Q: What is the target, and what is the starting design?

A: The target is the GlcG protein from Gammaproteobacteria: MSELTLEQANKLISKTLQTAREKEMPPIAVAVLDTGAHLKAFQREDGVSFMRVHIAQAKAWGALGMATDSSAIADRYAQDDLQRGFVNALNAMTGGQLIPLPGGVLVRNSDGLVIGAVGAAGGLSNEDEECVFAAIESLGLHR

The binder is a nanobody, numbered sequentially along its chain: DVQLQASGGGSVQAGGSLRLSCVASQNLDDFHRMGWYRQVPGSQRERVALIYNDYINYAGSVEGRFTISRDNAKNSIYLQMNNLKPEDSAVYYCRAKTSNTYWGQGTQVTVSS

Here is the predicted structure of the unmutated complex.
Amino acid sequence: MSELTLEQANKLISKTLQTAREKEMPPIAVAVLDTGAHLKAFQREDGVSFMRVHIAQAKAWGALGMATDSSAIADRYAQDDLQRGFVNALNAMTGGQLIPLPGGVLVRNSDGLVIGAVGAAGGLSNEDEECVFAAIESLGLHR
Amino acid sequence: DVQLQASGGGSVQAGGSLRLSCVASQNLDDFHRMGWYRQVPGSQRERVALIYNDYINYAGSVEGRFTISRDNAKNSIYLQMNNLKPEDSAVYYCRAKTSNTYWGQGTQVTVSS
């Protein structure tokens, strides 16, 4: 399987939201992108700010574009002035489509191939990411 | 470890008010998630009110009647309970969460018809 199905994308979103409710997080937005970084599925909980719609998508988009989870992009951003400048330049080059914070996660099949990405935004960014991790694991997909 | 001291419970007639207080042993600035829960004997603890940074959430059964607030200068959170009903009778617990979860001692609220 080389791409997430719509059914898988919807289940990833549902589980991410369920985990966020179990963690008592604020409302979140969850986006699933395909390997071409096109939006496959999206949901937001009532009360989430409109900005988090964009942040969730950007976290997943950046993960696909950099071929790594957005938490690793955040680590690079925090590493030193050269890396911070690099990430800022990438963001400018791509038209503001990168958010270097946890919560964007690559989804892989059992062969290790990337089949899409999930992005979440609304709580603390590490907790956004934990919800996505739980969803991927619950479907038997891989990180 | 964080210690939480809940107080302000008591007995009140239906329609009355109570104010619960919860004092923390440490500065609350680092606690992103705080709240009040309640439990009747034989049931699970249920969420009453939650603060997560700037976000506040209430259980539907108390919305409009209860107000949670935080005063970081006093290391305290509060629950103002108005228009109390007999079904609000329970032990109320305050909770604070970082990487770990901390519970206060319960304070009994009893609302008589």
């Amino acid at each position: 399987m080389s791409e997430l199905t719509l059914e898988q994308a919807n289940k990833l979103i549902s589980k991410t939201l369920q985990t966020a409710r179990e963690k008592e997080m604020p409302p979140i937005a969850v986006a699933v992108l395909d390997t071409g970084a096109h939006l496959k599925a999206f949901q937001r909980e009532d009360g989430v700010s409109f900005m988090r719609v964009h942040i969730a998508q950007a976290k997943a988009w950046g993960a696909l574009g950099m071929a790594t989870d957005s938490s690793a992009i955040a680590d690079r951003y925090a590493q030193d002035d050269l890396q911070r400048g690099f990430v800022n330049a990438l963001n400018a080059m791509t038209g503001g489509q990168l958010i270097p914070l946890p919560g964007g996660v690559l989804v892989r099949n059992s062969d290790g191939l990337v089949i899409g990405a999930v992005g979440a935004a609304g709580g603390l960014s590490n907790e956004d990411e934990e919800c996505v991790f739980a969803a991927i694991e619950s479907l038997g997909l891989h990180r | 470890d964080v210690q939480l001291q809940a107080s302000g419970g008591g007995s009140v007639q239906a329609g009355g008010s109570l104010r619960l207080s919860c004092v923390a042993s440490q500065n609350l600035d680092d606690f992103h998630r705080m709240g009040w829960y309640r439990q009747v004997p034989g049931s699970q603890r249920e969420r009453v009110a939650l603060i997560y940074n700037d976000y506040i959430n209430y259980a539907g059964s108390v919305e409009g009647r209860f107000t949670i607030s935080r005063d970081n200068a006093k290391n305290s959170i509060y629950l103002q309970m108005n228009n109390l009903k007999p079904e609000d009778s329970a032990v109320y617990y305050c909770r604070a969460k970082t990487s770990n979860t901390y519970w206060g001692q319960g304070t009994q609220v009893t609302v008589s018809s």

Q: How does it sit on the target?

A: The predictions find no reliable placement for it. All structures and outcomes here are computed rather than measured. Each trial makes replacements in the template, the best design so far, and is compared with it.

Q: For the first trial, can I order Y52->W with R95->N without worrying about losing binding?

A: No, predicted binding drops. The pair enlarges a CDR2 ring and removes a CDR3 positive charge. Neither design docks convincingly, so contacts cannot explain the loss. The starting design remains the template.

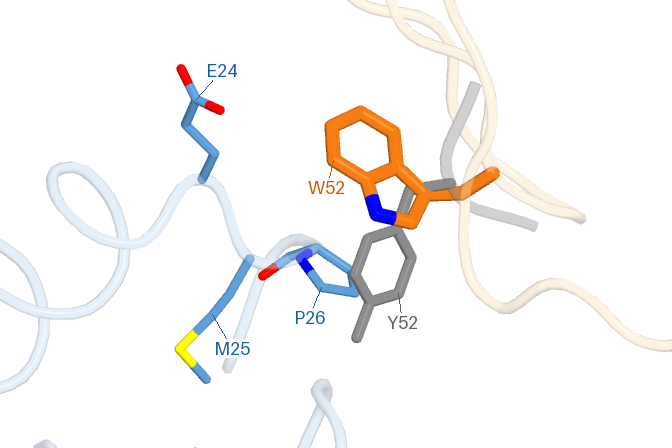
Y52->W near target E24, M25 and P26, with the old binder laid onto the new pose; old side chains are gray, new ones orange and target residues blue. In every panel, a dashed line is a polar contact in that particular model; the text goes by what most predictions agree on, which may be fewer bonds.

Q: Should Y55->W go into the affinity-maturation round?

A: Yes, it seems to boost predicted binding greatly. The nanobody now has a defined pose, with W55 in CDR2 resting against target loop residues P26 and P27. Proline rings stack well on aromatic faces, and tryptophan's broad face probably supplies an anchor that tyrosine cannot. This becomes the template.

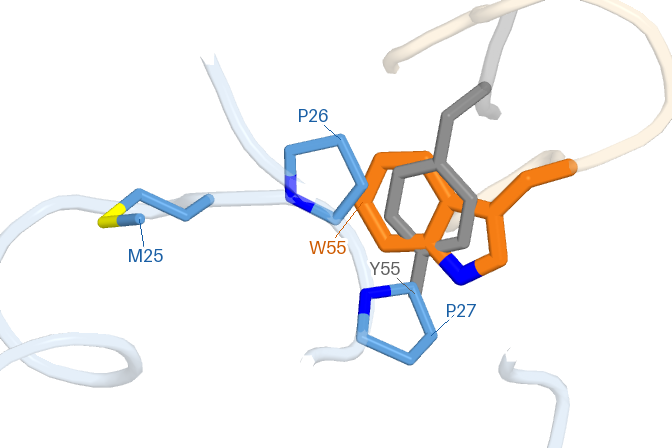
Y55->W beside target M25, P26 and P27.

Q: Would Y52->T with K97->Y bind better or worse than the template?

A: Worse, in the prediction. Binder Y52 lies against target P26 and hydrogen-bonds to the target's R52, whereas the short threonine only grazes P26. In CDR3, Y97 makes less contact with target L124 than K97 does. Binder H32 gains hydrogen bonds to the backbone of target G122 and G123, but binder R33 and Y37 lose theirs to target E24. Either replacement could be responsible, and neither is kept.

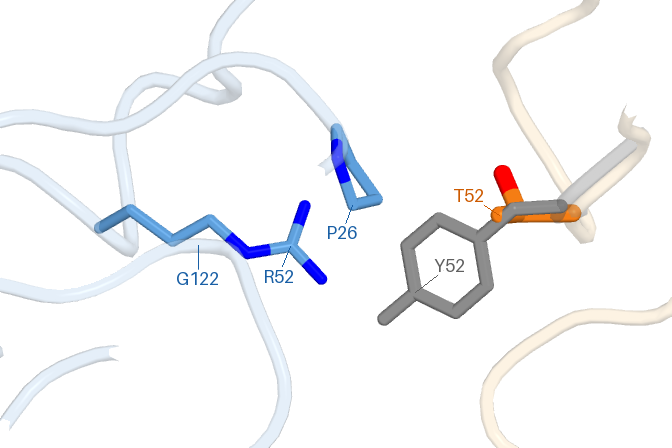
Y52->T with target P26, R52 and G122.

Q: Up, down, or flat: binding after H32->K with K97->R?

A: Flat, as modelled. In CDR1, H32 touches target P26, G123 and L124, while K32 keeps only L124. R97 leaves L124 and brushes target E22, K23 and E24. The pose also shifts: binder Y52 gives up its bond to target R52, gaining contact with M25 and G123 and a hydrogen bond to L124's backbone. Binder R33 loses P26 and its bond to E24's backbone. Gains and losses may cancel, and the template stays.

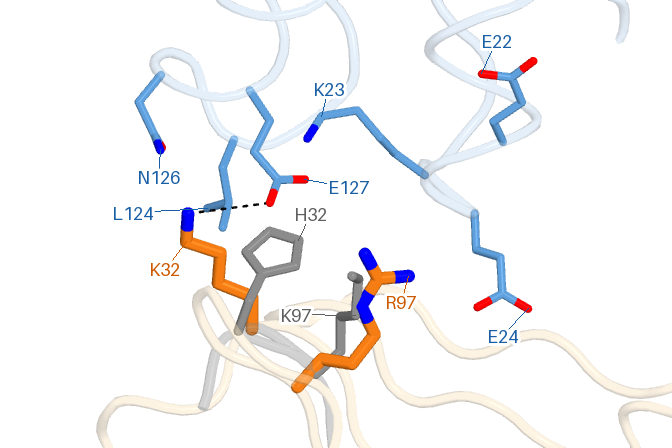
H32->K and K97->R with target E22, K23, E24, L124 and E127, the old binder laid onto the new pose.

Q: Does Y52->W with R95->L leave binding intact?

A: No, predicted binding is badly impaired, and the pose becomes uncertain. Tryptophan may not fit where Y52 meets target P26 and R52. Leucine also removes a positive charge near target E24, though R95 only skims that residue in the template. The two effects cannot be separated.

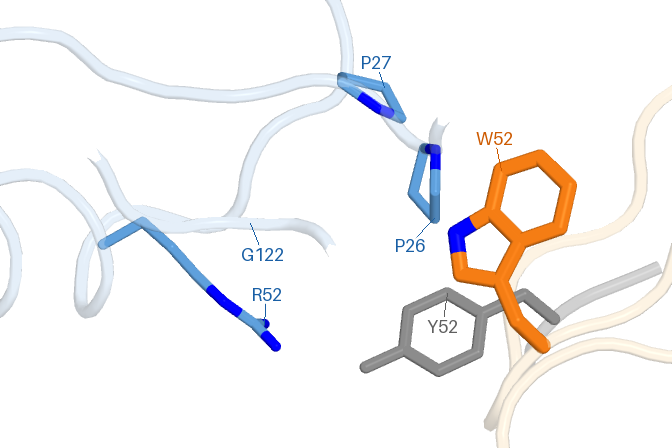
Y52->W with target P26, P27, R52 and G122.

Q: Could H32->T boost affinity for the target?

A: No, it likely reduces binding sharply, with no dependable pose predicted. Threonine is smaller than the histidine that spans target P26, G123 and L124. This particular template may rely on that reach.

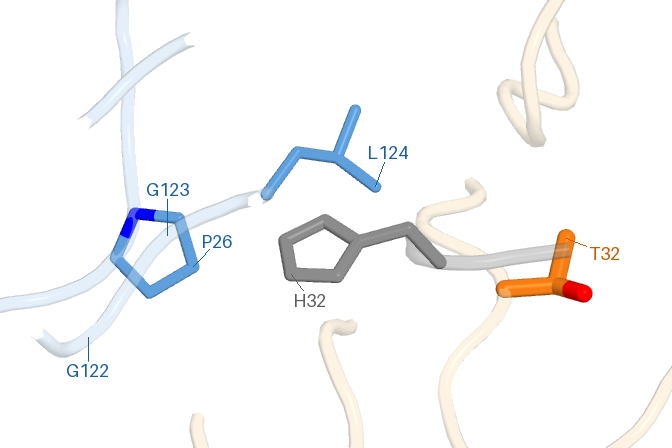
H32->T near target P26, G123 and L124, with the variant laid onto the earlier pose.

Q: Can I order R33->K with Y52->W without risking binding?

A: No, predicted binding falls steeply, and the nanobody no longer settles in place. In the template, CDR1's R33 hydrogen-bonds to the backbone of target K23 and E24, leans on P26 and forms a salt bridge with E127. Lysine keeps the charge but lacks arginine's wide fan of hydrogen-bond donors. Y52's contacts are at stake too, so the blame may be shared.

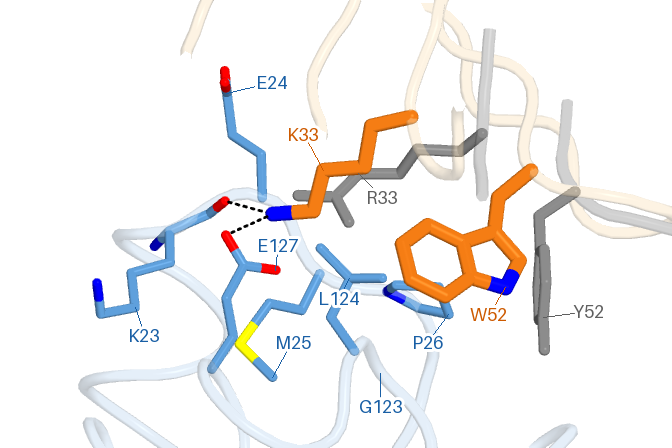
R33->K and Y52->W with target K23, E24, P26 and E127.

Q: Does N57->H belong in the affinity-maturation round?

A: No, it seems to undermine predicted binding. Neither side chain at this CDR2 position has a lasting contact with the target. The pose shifts as it does with H32->K and K97->R, moving binder Y52 toward target M25, G123 and L124. That shift accompanies a level outcome there, so the contacts don't account for this loss.

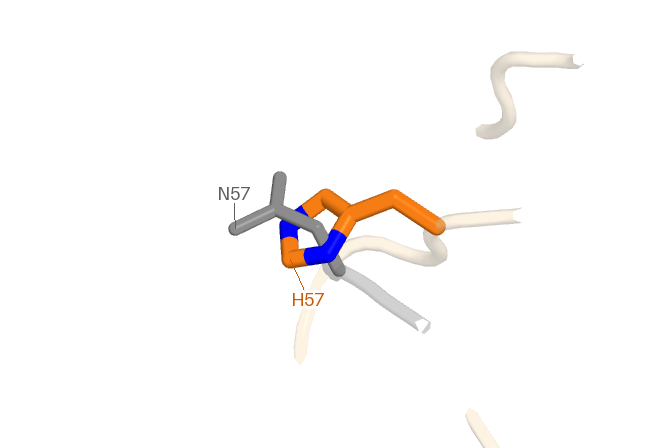
N57->H, with no target residue close enough to draw.

Q: Would W55->M bind better or worse than the template?

A: Much worse, by prediction, and the placement becomes unreliable. Methionine is hydrophobic but flexible, with no flat face to lay against target P26 and P27. The prolines appear to need more than a greasy neighbor.

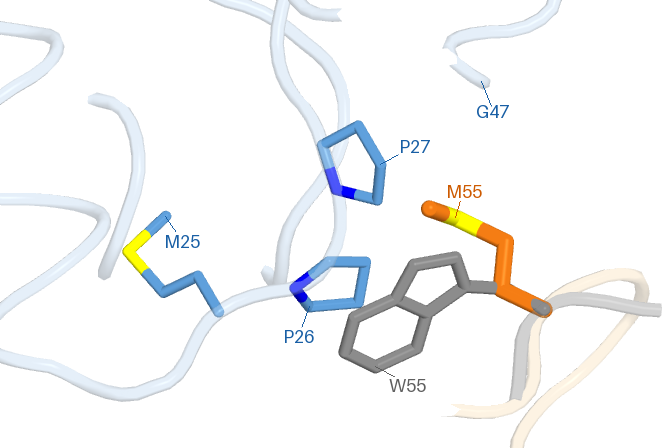
W55->M near target M25, P26 and P27, with the variant laid onto the earlier pose.

Q: Is binding up, down, or flat after Y52->H with W55->F?

A: Far down in the prediction, with no clear pose. Both positions stay aromatic, but phenylalanine offers target P26 and P27 less surface, and histidine has less reach toward target R52. This fits a need for large rings, though neither replacement is tested alone.

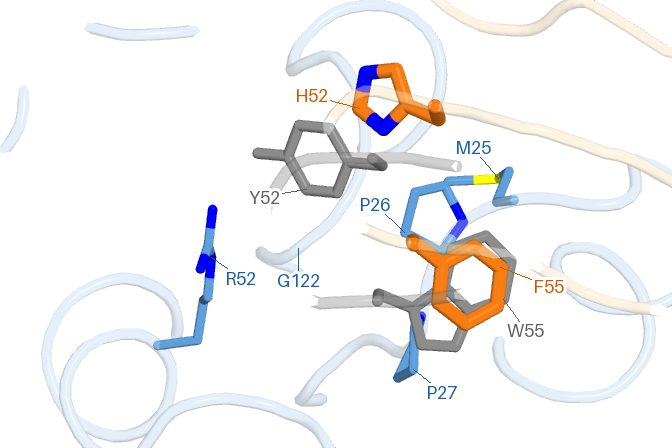
Y52->H and W55->F with target P26, P27 and R52.

Q: Does binding survive H32->T with K97->R?

A: No, it is expected to suffer heavily, and no trustworthy pose emerges. The pair replaces both H32 and K97, which lie against target L124. H32->T alone already has a similar effect on this template, and arginine at 97 does not rescue it.

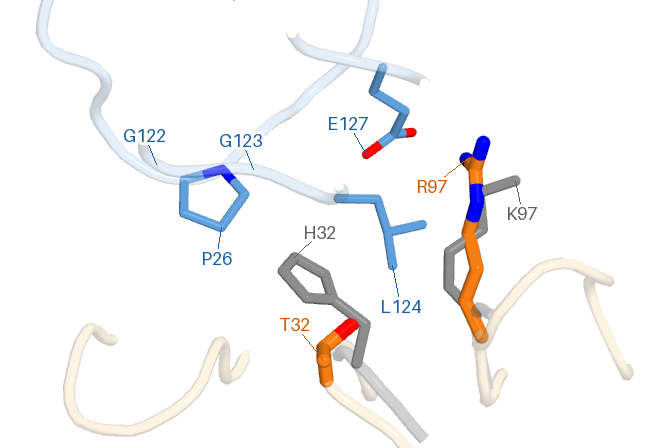
H32->T and K97->R near target P26, G123, L124 and E127, with the variant laid onto the earlier pose.

Q: Could M34->L with S99->K strengthen binding?

A: Yes, the prediction improves. Position 34 in CDR1 has no steady target contact either way, and K99 in CDR3 loses serine's faint touch on target L124. The familiar shift recurs: binder Y52 trades target R52 for M25, G123 and L124's backbone, while binder R33 loses P26 and E24's backbone. Since that shift also accompanies level and poorer outcomes, it cannot by itself explain the gain. Both replacements join W55 in the template.

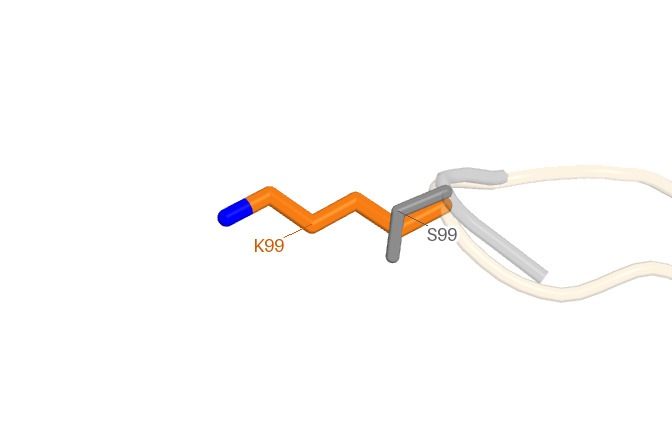
S99->K, with the old binder laid onto the new pose and no target residue close enough to draw.

Q: Can I order H32->T with T98->D and expect to keep binding?

A: Yes, predicted binding improves. In the shifted template, H32 rests only on target L124, and threonine preserves that contact. This may be why a replacement so costly earlier is tolerated now, although D98 could also compensate. Position 98 in CDR3 makes no consistent target contact before or after, so the source of the gain is unclear. Both enter the template.

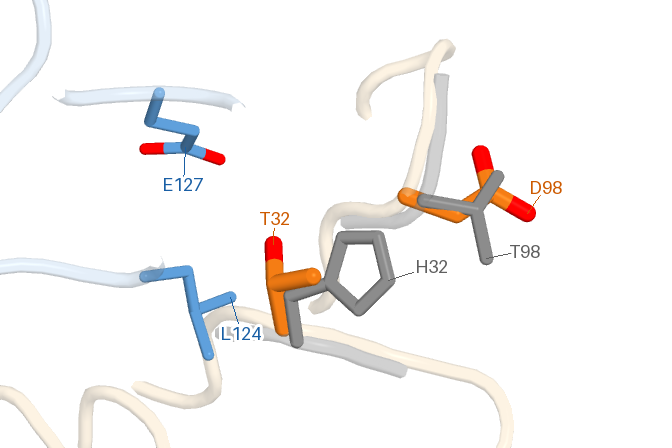
H32->T and T98->D with target L124 and E127.

Q: Should L50->F with W55->Y go forward for affinity maturation?

A: No, they seem to undermine predicted binding severely. In CDR2, F50 presses against target E24, which leucine hardly reaches, and binder R33 regains its bond to E24's backbone. Y55 keeps target P26 and P27 but loses the M25 contact that W55 makes in this template. The smaller ring is a plausible cause, given the other results at 55, but F50 may contribute.

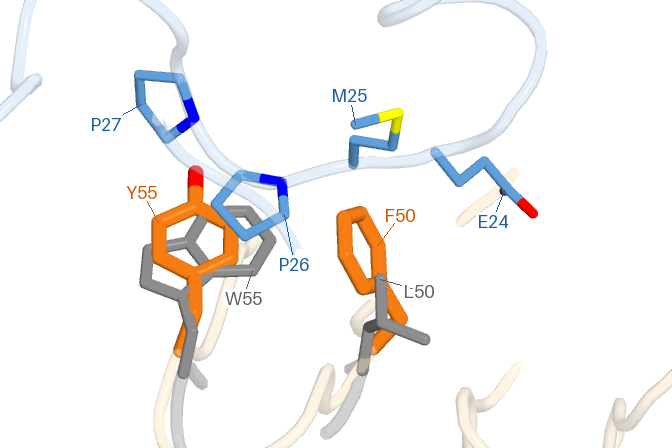
L50->F and W55->Y with target E24, M25, P26 and P27.

Q: Would Y52->R with N53->K bind better or worse than the template?

A: Far worse, as computed. Binder Y52 now nestles among target M25, P26, G123, L124 and E127, hydrogen-bonding to E127 and L124's backbone. Arginine instead lies along E24 and M25, bonds to the backbone of K23 and E24, and forms a salt bridge with E127. Binder R33 switches its salt bridge from E127 to E24. Meanwhile K53 in CDR2 loosens N53's contact with target L124, and binder T32 loses L124 altogether. The new charge pairs apparently cannot make up for the lost packing.

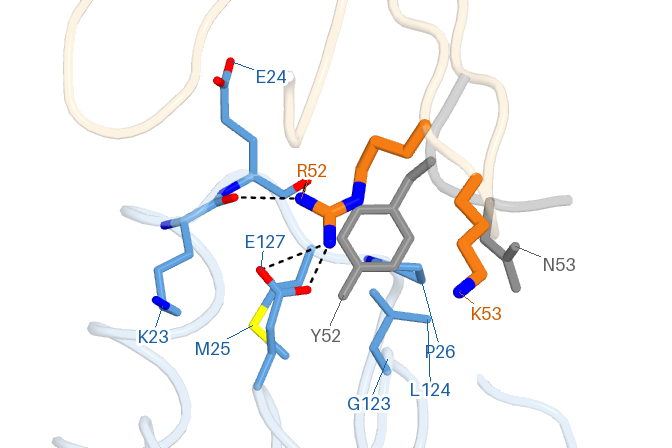
Y52->R and N53->K with target K23, E24, M25, P26, L124 and E127.

Q: Up, down, or flat after R33->K?

A: Down, in the prediction. Lysine retains the hydrogen bond to target K23's backbone but loses the salt bridge with E127. Arginine's longer, forked side chain probably serves both partners at once, which charge alone does not ensure. R33 stays.

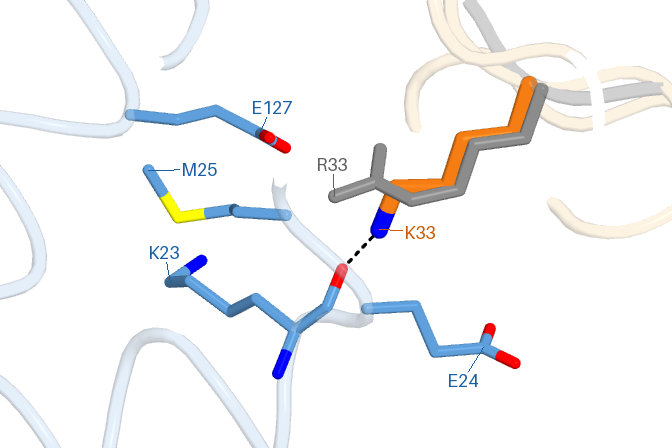
R33->K with target K23, E24, M25 and E127.

Q: Does R33->F with N53->R leave binding intact?

A: No, predicted binding is greatly impaired, and the pose is no longer dependable. Phenylalanine can supply neither R33's hydrogen bond to target K23 nor its salt bridge with E127. Arginine at 53 also puts a long, charged chain where asparagine meets the hydrophobic target L124. Both could matter.

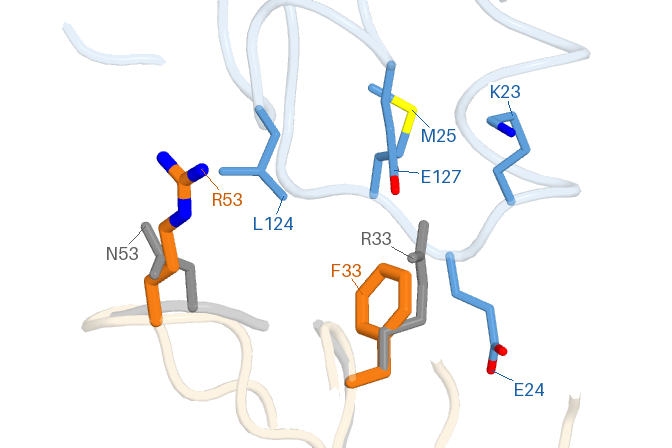
R33->F and N53->R near target K23, L124 and E127, with the variant laid onto the earlier pose.

Q: Which design is best overall?

A: The one carrying H32->T, M34->L, Y55->W, T98->D and S99->K. It is predicted to bind far better than the start, with moderate confidence in its interface.

Its sequence is: DVQLQASGGGSVQAGGSLRLSCVASQNLDDFTRLGWYRQVPGSQRERVALIYNDWINYAGSVEGRFTISRDNAKNSIYLQMNNLKPEDSAVYYCRAKDKNTYWGQGTQVTVSS

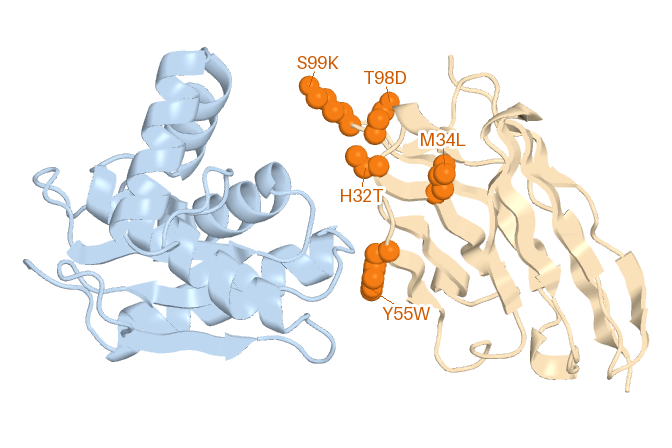
The final complex, with the target pale blue, the binder pale orange and side chains that differ from the start as orange spheres.

Q: What does this target want from a binder?

A: The predictions favor aromatic packing on two target loop segments, E24 to P27 and G123 to L124, with polar contacts to the helical residues K23 and E127.

The clearest preference is tryptophan at binder 55, covering target M25, P26 and P27. Tyrosine at 52 reaches both segments and hydrogen-bonds to E127 and L124's backbone. Every trial replacing it fares worse, though always alongside another replacement. Arginine at 33 links K23's backbone with E127.

Binder T32 and N53 rest on target L124, and the value of threonine at 32 depends on its context. Target E24 takes a hydrogen bond from framework Y37 and salt bridges from framework R47 and CDR3's R95, although no trial isolates these contacts. Binder L34, D98 and K99 arrive in favorable pairs without steady target contacts of their own.

The predictions argue against smaller or flexible side chains at 55, lysine as a stand-in for R33, and trading the packing around target P26 and L124 for extra positive charges.